The target was a GAF domain-containing protein from Rhodobacterales, possibly just one domain of it: MFFADLHEDVGGRLFTITVLDRQAGLARRVYSSDPEAYPVSGTKPMAQGAWTQMVIDRGETFVANTVAEFAIYFADHALIESLGCKSALNMPILNDEQVIGTVNVLDEEHYFSPDRVRICQSAIRHRHKELIAVLQALAP

The starting design was a 75-residue minibinder: SKKTKAEIREFVSLFWVKYSEEIQKALNSEGEEERREKLKKIFEVFKKEYKKEFGEDLQGFSFEDFREFFFITGV

Here is the predicted structure of the unmutated complex.
Amino acid sequence: MFFADLHEDVGGRLFTITVLDRQAGLARRVYSSDPEAYPVSGTKPMAQGAWTQMVIDRGETFVANTVAEFAIYFADHALIESLGCKSALNMPILNDEQVIGTVNVLDEEHYFSPDRVRICQSAIRHRHKELIAVLQALAP
Amino acid sequence: SKKTKAEIREFVSLFWVKYSEEIQKALNSEGEEERREKLKKIFEVFKKEYKKEFGEDLQGFSFEDFREFFFITGV
Repeated sequence: MFFADLHEDVGGRLFTITVLDRQAGLARRVYSSDPEAYPVSGTKPMAQGAWTQMVIDRGETFVANTVAEFAIYFADHALIESLGCKSALNMPILNDEQVIGTVNVLDEEHYFSPDRVRICQSAIRHRHKELIAVLQALAP
Repeated sequence: SKKTKAEIREFVSLFWVKYSEEIQKALNSEGEEERREKLKKIFEVFKKEYKKEFGEDLQGFSFEDFREFFFITGV
């Protein structure tokens, strides 16, 4: 209910939400708009590298507007493309200055203009307290 | 004719689409050891599909390289 309402507000052809166990280096997908391709899961290792340093360690928003851009970071880029997705937005969700989860939005090539990113970030900010509470309840 | 790991990962992506049910079942295992063992069996299938597609044995791409494909990043 809540995650589906958030997806409607944020948009995206593909929309997922992860919650983190940072001490363990694990993440868990807790919502997916395409559960056949990207199911809700138990905990799995987070990838290590520049993406994780940017989004998880530093709490920075990641934007890629072509497959070539996110293929540098996402090993599953061909699967993403097969779903019609050629751009990606990852918004870290912070509680007490630590990332506790991510909201992940994917769509067609060049979908994430600066204006689109601001709209998505605004939708997250509008629901921030509720999102934190839900993610904390789902945290391992 | 030797492929890079990046080129091999492109084939992993196609393989994932084709074998999505078996891979989903492995990824949804109750624990890491069970998940790892199921993925090892799927990796043997991957090596056979690789040879079928490219006419050569897979080289320079370990089970750990294959398993890392399924780590969580931005989706």

The site on the target combined strand residues, including Ala27 to Arg29, with a loop running through Tyr38, Thr43, Lys44 and Pro45. Another part of it ran from loop residues Ala75 and Asp76 into a helix bearing His77, Ala78 and Leu79.

All structures and binding changes described here were predicted computationally, and none was confirmed by measurement. Each step made one replacement in the best binder so far, called the reference.

Step 1 was G74D, in the loop at the binder's C-terminal end. The starting design had no reliable placement on the target, so Gly74 had no contacts to assign. Predicted affinity decreased relative to the reference. The variant could not be placed reliably either, which left the loss unexplained.

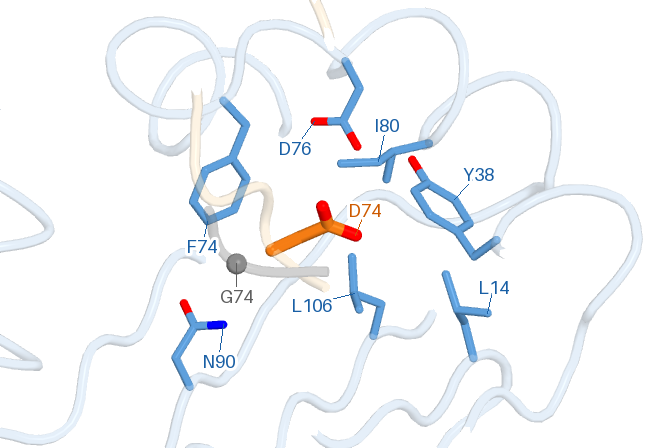
G74D near target Tyr38, Asp76 and Asn90, with the old side chain in gray, the new one in orange and target residues in blue. Here and below, any dashes link polar atoms that lie close in one sampled model; the discussion ignores those that don't recur across predictions.

Step 2, W16N, exchanged a large aromatic in the binder's first helix, its partners likewise unknown, for a small amide. Predicted binding stayed about the same. The binder still lacked a dependable position, and the starting design remained the reference.

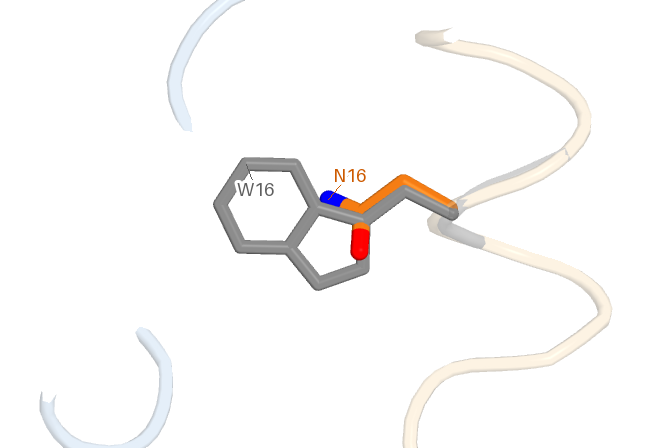
W16N, with the old binder overlaid on the new pose and no target residue close enough to draw.

Step 3 introduced N28W in the loop after the first helix, where Asn28 had no assignable contacts. The computed verdict was a large improvement. The binder now settled into a defined position, with Trp28 against target Ala27, Arg28, Arg29, Thr43 and Lys44. The broad indole ring probably provided an anchor by spanning strand and loop, where even arginine and lysine offer nonpolar stems to lean on. This variant became the reference.

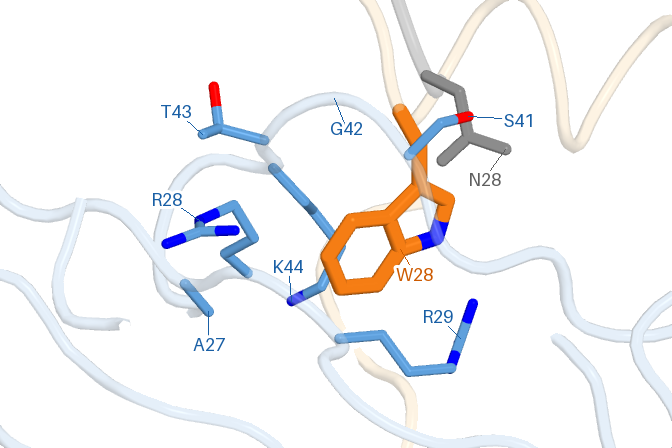
N28W beside target Ala27 to Arg29 and Ser41 to Lys44, with the old binder overlaid on the new pose.

Step 4, E30I, changed a nearby binder loop residue that only grazed target Gly42. With isoleucine there, the binder was predicted to bind far less strongly, and its placement became uncertain. So faint a contact did not explain the loss, though an exposed loop may have suited a charged side chain better than a branched, greasy one.

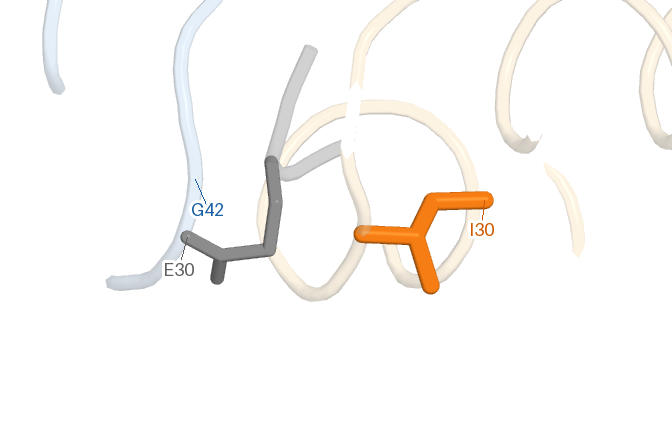
E30I near target Gly42, with the variant overlaid on the earlier pose.

Step 5 was F71Y, in the binder's third helix. Phe71 rested against target Pro45 and Ala47 and hydrogen-bonded through its backbone to Lys44. The replacement seemed strongly unfavorable to modelled binding. Tyr71 kept all those contacts, so they offered no explanation. One possibility was that the added hydroxyl fitted poorly beside this nonpolar patch.

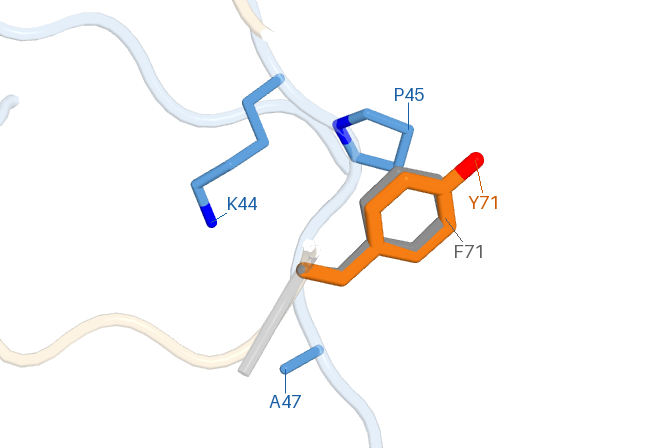
F71Y beside target Lys44, Pro45 and Ala47.

Step 6 made S13H in the first helix. The binder's Ser13 hydrogen-bonded to the backbone of target Ala75 and to His77, which it also lay against. Predicted affinity fell sharply. No trustworthy arrangement emerged for the variant, suggesting that a histidine ring could not fit where the small hydroxyl had.

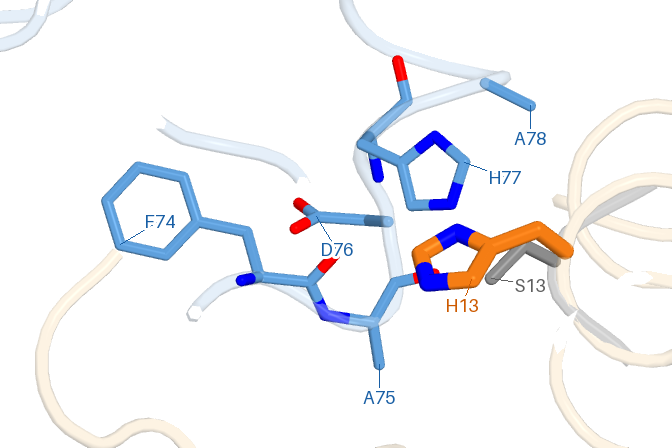
S13H near target Ala75, His77 and Ala78, with the variant overlaid on the earlier pose.

Step 7, R35K, swapped one positive residue for another in the second helix. The binder's Arg35 hydrogen-bonded to the backbone of target Thr43 and leaned on Pro45. Computed binding was severely impaired, and the complex lost its defined geometry. Charge alone was apparently insufficient, as lysine lacks arginine's reach and its flat array of hydrogen-bond donors.

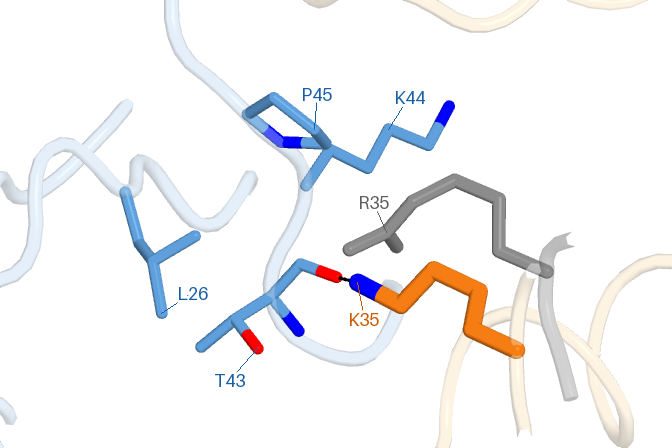
R35K beside target Leu26, Thr43, Lys44 and Pro45.

Step 8 tried W28L, replacing the ring that lay across target Ala27 to Arg29, Thr43 and Lys44. The prediction was a large impairment. The leucine variant could not be positioned with confidence, which suggested that this spot needed the breadth of tryptophan as well as its hydrophobicity.

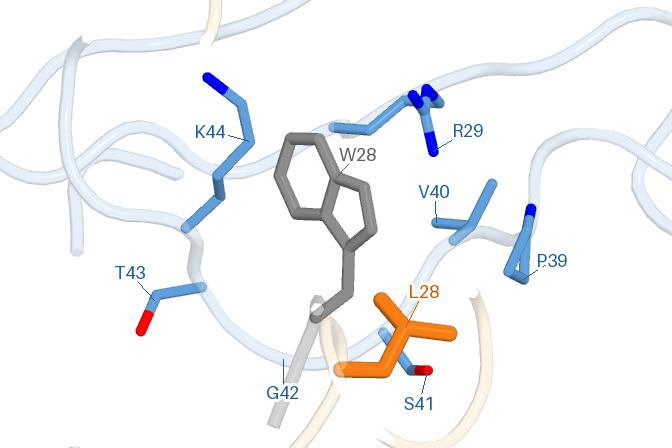
W28L near target Arg29, Thr43 and Lys44, with the variant overlaid on the earlier pose.

Step 9, W28G, removed that same side chain from the strand and loop altogether. Bearing glycine, the binder was expected to bind much less strongly. Gly28 made no consistent contact, and the binder's Ser13, Trp16 and Ser20 lost interactions with target His77, Ala75 and Leu79, respectively. Its Ile72 picked up target Ala27, Lys44 and Pro45, as though the binder had shifted without its anchor.

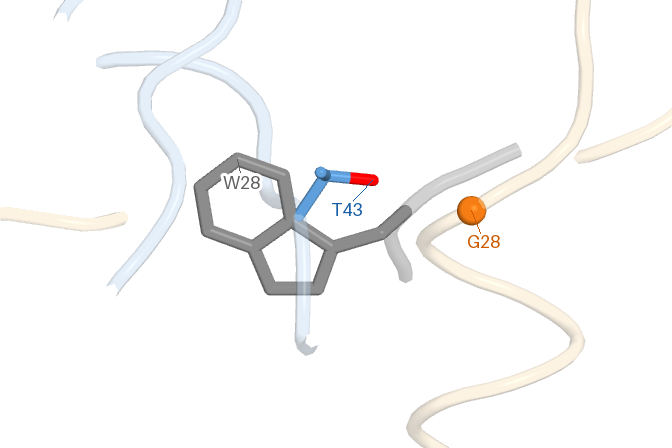
W28G near target Thr43, with the old binder overlaid on the new pose.

Step 10 was Q24R, in the first helix. The binder's Gln24 hydrogen-bonded to the backbone of target Ala37 and sat against Tyr38 and Pro39. Arginine appeared highly unfavorable to predicted binding. The variant had no reliable placement, perhaps because the longer, charged side chain could not reproduce the amide's close fit.

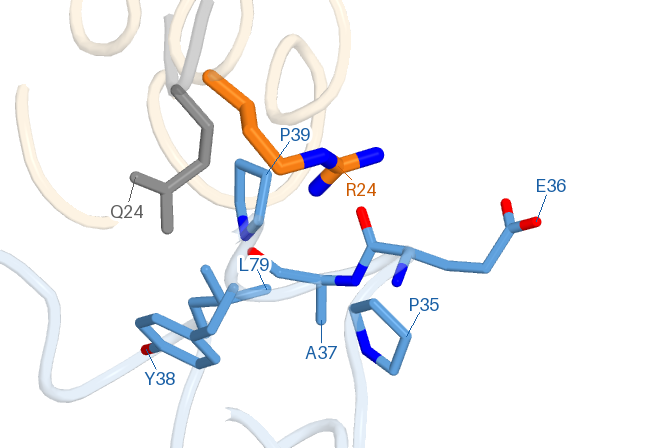
Q24R near target Ala37, Tyr38 and Pro39, with the variant overlaid on the earlier pose.

Step 11 put T73L in the binder's tail, where Thr73 lightly brushed target Lys44, Phe74 and Asp76. Modelled affinity dropped far below that of the reference. Leu73 reached target Ala27, Lys44, Met46 and Trp51, and some contacts formed elsewhere. However, the binder's Ile72 lost its backbone pairing with target Ala75, while its Leu27 and Phe71 lost interactions with target Lys44. The new hydrophobic packing may have pulled the tail out of register.

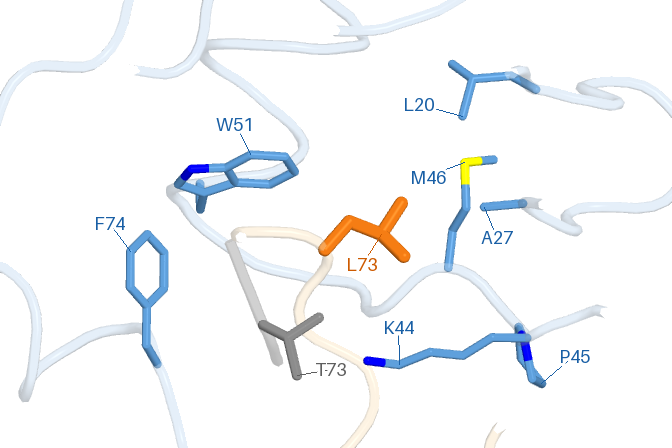
T73L among target Ala27, Lys44, Met46 and Trp51.

Step 12, Q24W, returned to the glutamine that met target Ala37, Tyr38 and Pro39. Predicted binding was greatly impaired. Trp24 kept those contacts, hydrogen bond included. Despite a few gains elsewhere, the binder's Trp16 and Ser20 came away from target Leu79, and its Leu27 from target Lys44. Together with the arginine result, this suggested little room for anything larger than glutamine.

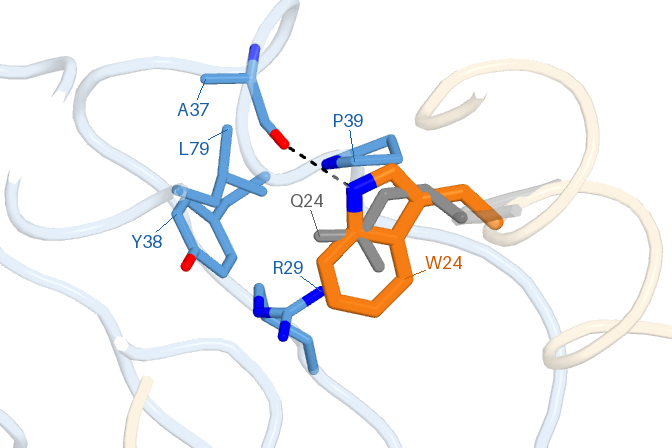
Q24W beside target Ala37, Tyr38, Pro39 and Leu79.

Step 13 repeated W16N, now in a reference whose Trp16 lay against target Ala75, Asp76 and Leu79. The computed verdict was a large impairment. Asn16 scarcely reached those residues, and the binder's Glu10, Ser13 and Gln24 each lost a hydrogen bond. The same replacement had been neutral in step 2, probably because there had been no settled interface to disrupt.

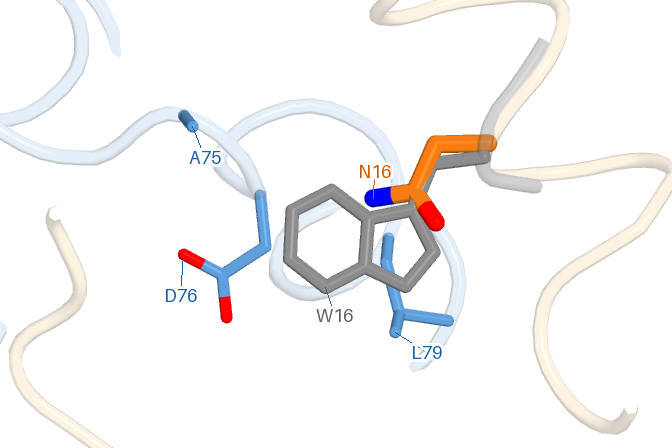
W16N beside target Ala75, Asp76 and Leu79.

Step 14 was F71M, at the phenylalanine that touched target Pro45 and Ala47 and bonded to Lys44. With methionine, the binder was predicted to bind less strongly. Those contacts survived, and the binder's Ser13 even gained a hydrogen bond to the backbone of target Ala78, so the contacts again gave no explanation. A rigid, wholly nonpolar ring may have suited the patch better than either methionine or tyrosine.

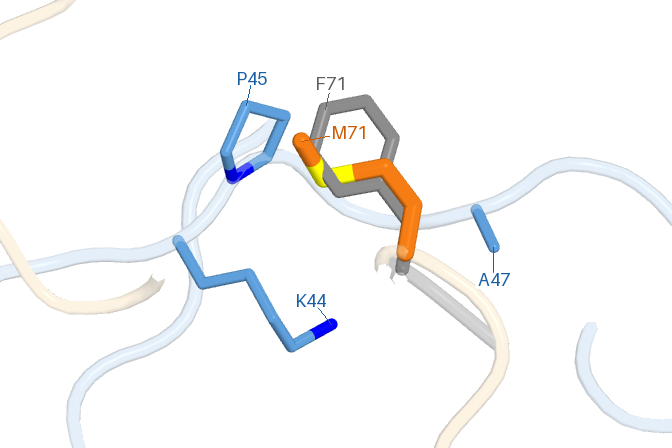
F71M beside target Lys44, Pro45 and Ala47.

Step 15, F70L, altered the neighboring residue in the third helix, which only skimmed target Lys44 and Ala75. The replacement seemed favorable to modelled binding. Leu70 itself merely grazed target Ala75, but the binder's Ser13 gained a hydrogen bond to the backbone of target Ala78, and its Ile72 met target Ala47. The benefit was probably indirect, with the smaller side chain letting its surroundings seat better. F70L joined N28W in the reference.

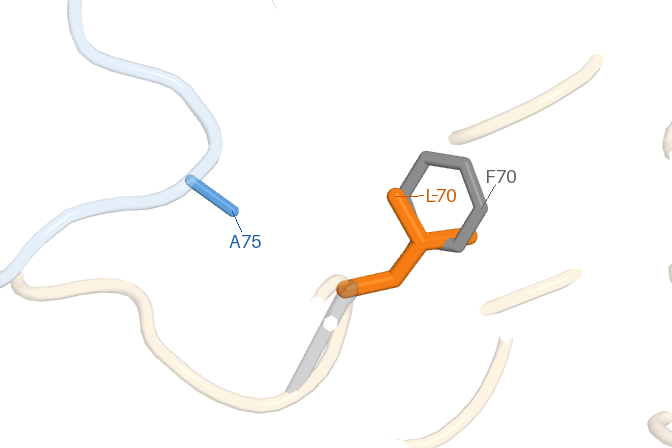
F70L near target Ala75.

Step 16 made I72Q in the tail. The binder's Ile72 touched target Ala47 and paired backbone to backbone with Ala75. Predicted affinity increased relative to the reference. Gln72 kept the backbone bond and gave up the Ala47 contact, so no added contact accounted for the gain. Removing isoleucine's branch next to the backbone may have eased the loop's conformation. I72Q was carried forward too.

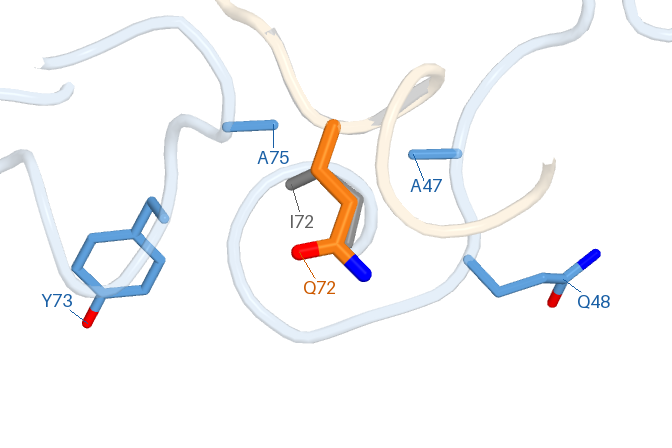
I72Q among target Ala47, Gln48, Tyr73 and Ala75.

Step 17, E10K, reversed a charge in the first helix, where the binder's Glu10 hydrogen-bonded to target His77. Computed binding was essentially preserved. Lys10 had no lasting contact with the target, suggesting that the bond had contributed little, as is common when water competes for polar groups. The reference kept Glu10.

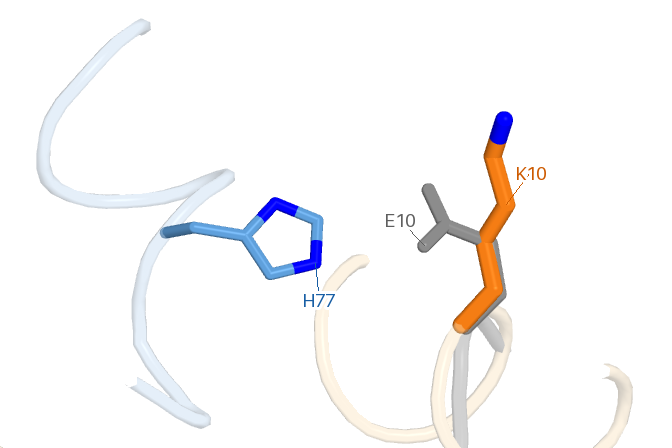
E10K near target His77.

Step 18 tried Q72Y, at the glutamine whose backbone paired with target Ala75. The predicted verdict was no appreciable change. Tyr72 retained that pairing and touched target Ala47, while the binder's Ser13 lost its bond to target Ala78. Neither glutamine nor tyrosine branches next to the backbone, consistent with loop geometry mattering more here than side-chain packing. Gln72 stayed.

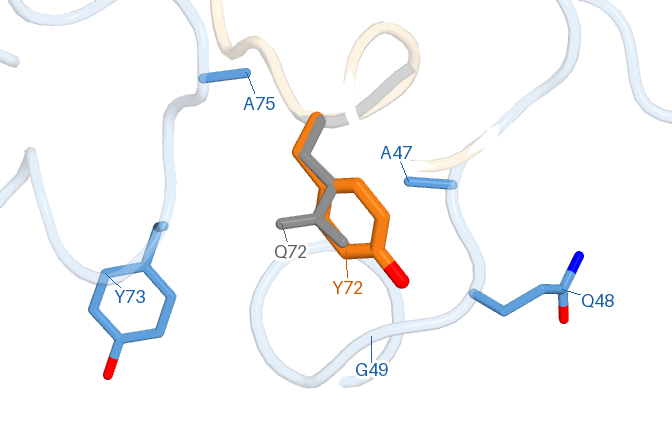
Q72Y among target Ala47, Gln48, Tyr73 and Ala75.

Step 19 was V17R, in the first helix, where Val17 rested on target Ala78 and Leu79. Bearing arginine, the binder was expected to bind about as strongly as before. Arg17 kept both contacts and reached target Ser82, and the binder's Ser13 gained a bond to the backbone of target His77. Arginine's nonpolar stem probably stood in for valine, and the replacement was not retained.

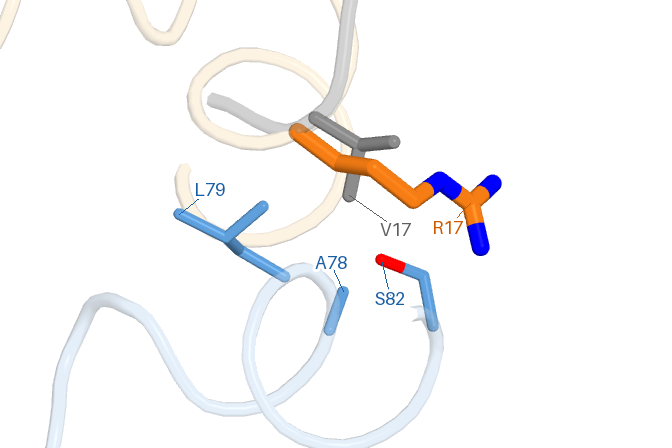
V17R beside target Ala78, Leu79 and Ser82.

The best design overall carried N28W, F70L and I72Q, had a confidently modelled interface, and was predicted to bind far better than the start: SKKTKAEIREFVSLFWVKYSEEIQKALWSEGEEERREKLKKIFEVFKKEYKKEFGEDLQGFSFEDFREFLFQTGV

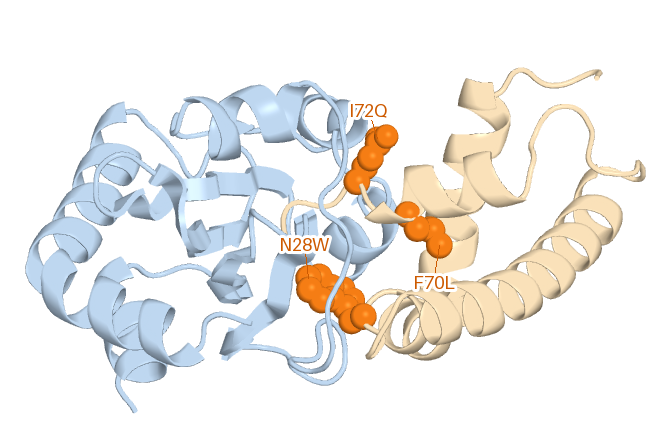
The whole final complex, with the target in pale blue, the binder in pale orange and the side chains that differ from the start as orange spheres.

Above all, the predictions favored tryptophan at binder position 28, spread across target Ala27 to Arg29 and Gly42 to Lys44. Along that same target loop, they favored three more binder residues: Gln24 and Arg35, to hydrogen-bond with the target's backbone, and Phe71, to cover target Pro45 and Ala47. Facing target Ala75 to Leu79, they favored a small hydrogen-bonding serine at binder position 13 and a large aromatic at 16.

Around these anchors, the modelled binder did better with leucine than phenylalanine at 70, and with glutamine or tyrosine at 72, where the backbone paired with target Ala75. Its tail continued through Thr73 and Gly74, bonded to target Asp76 and Asn90, to Val75, which was never varied but nestled among target Leu14, Thr16, Tyr38, Ile80 and Leu106. Binder positions 10 and 17 tolerated long, positive side chains.

The predictions argued against shrinking binder residues 16 or 28, enlarging 13 or 24, and putting isoleucine at 30 or leucine at 73. Aspartate at 74 was also disfavored, though it was tested only in the starting design. Even lysine for Arg35, or tyrosine or methionine for Phe71, lowered predicted binding, so the main anchors appeared to need a particular shape as well as suitable chemistry.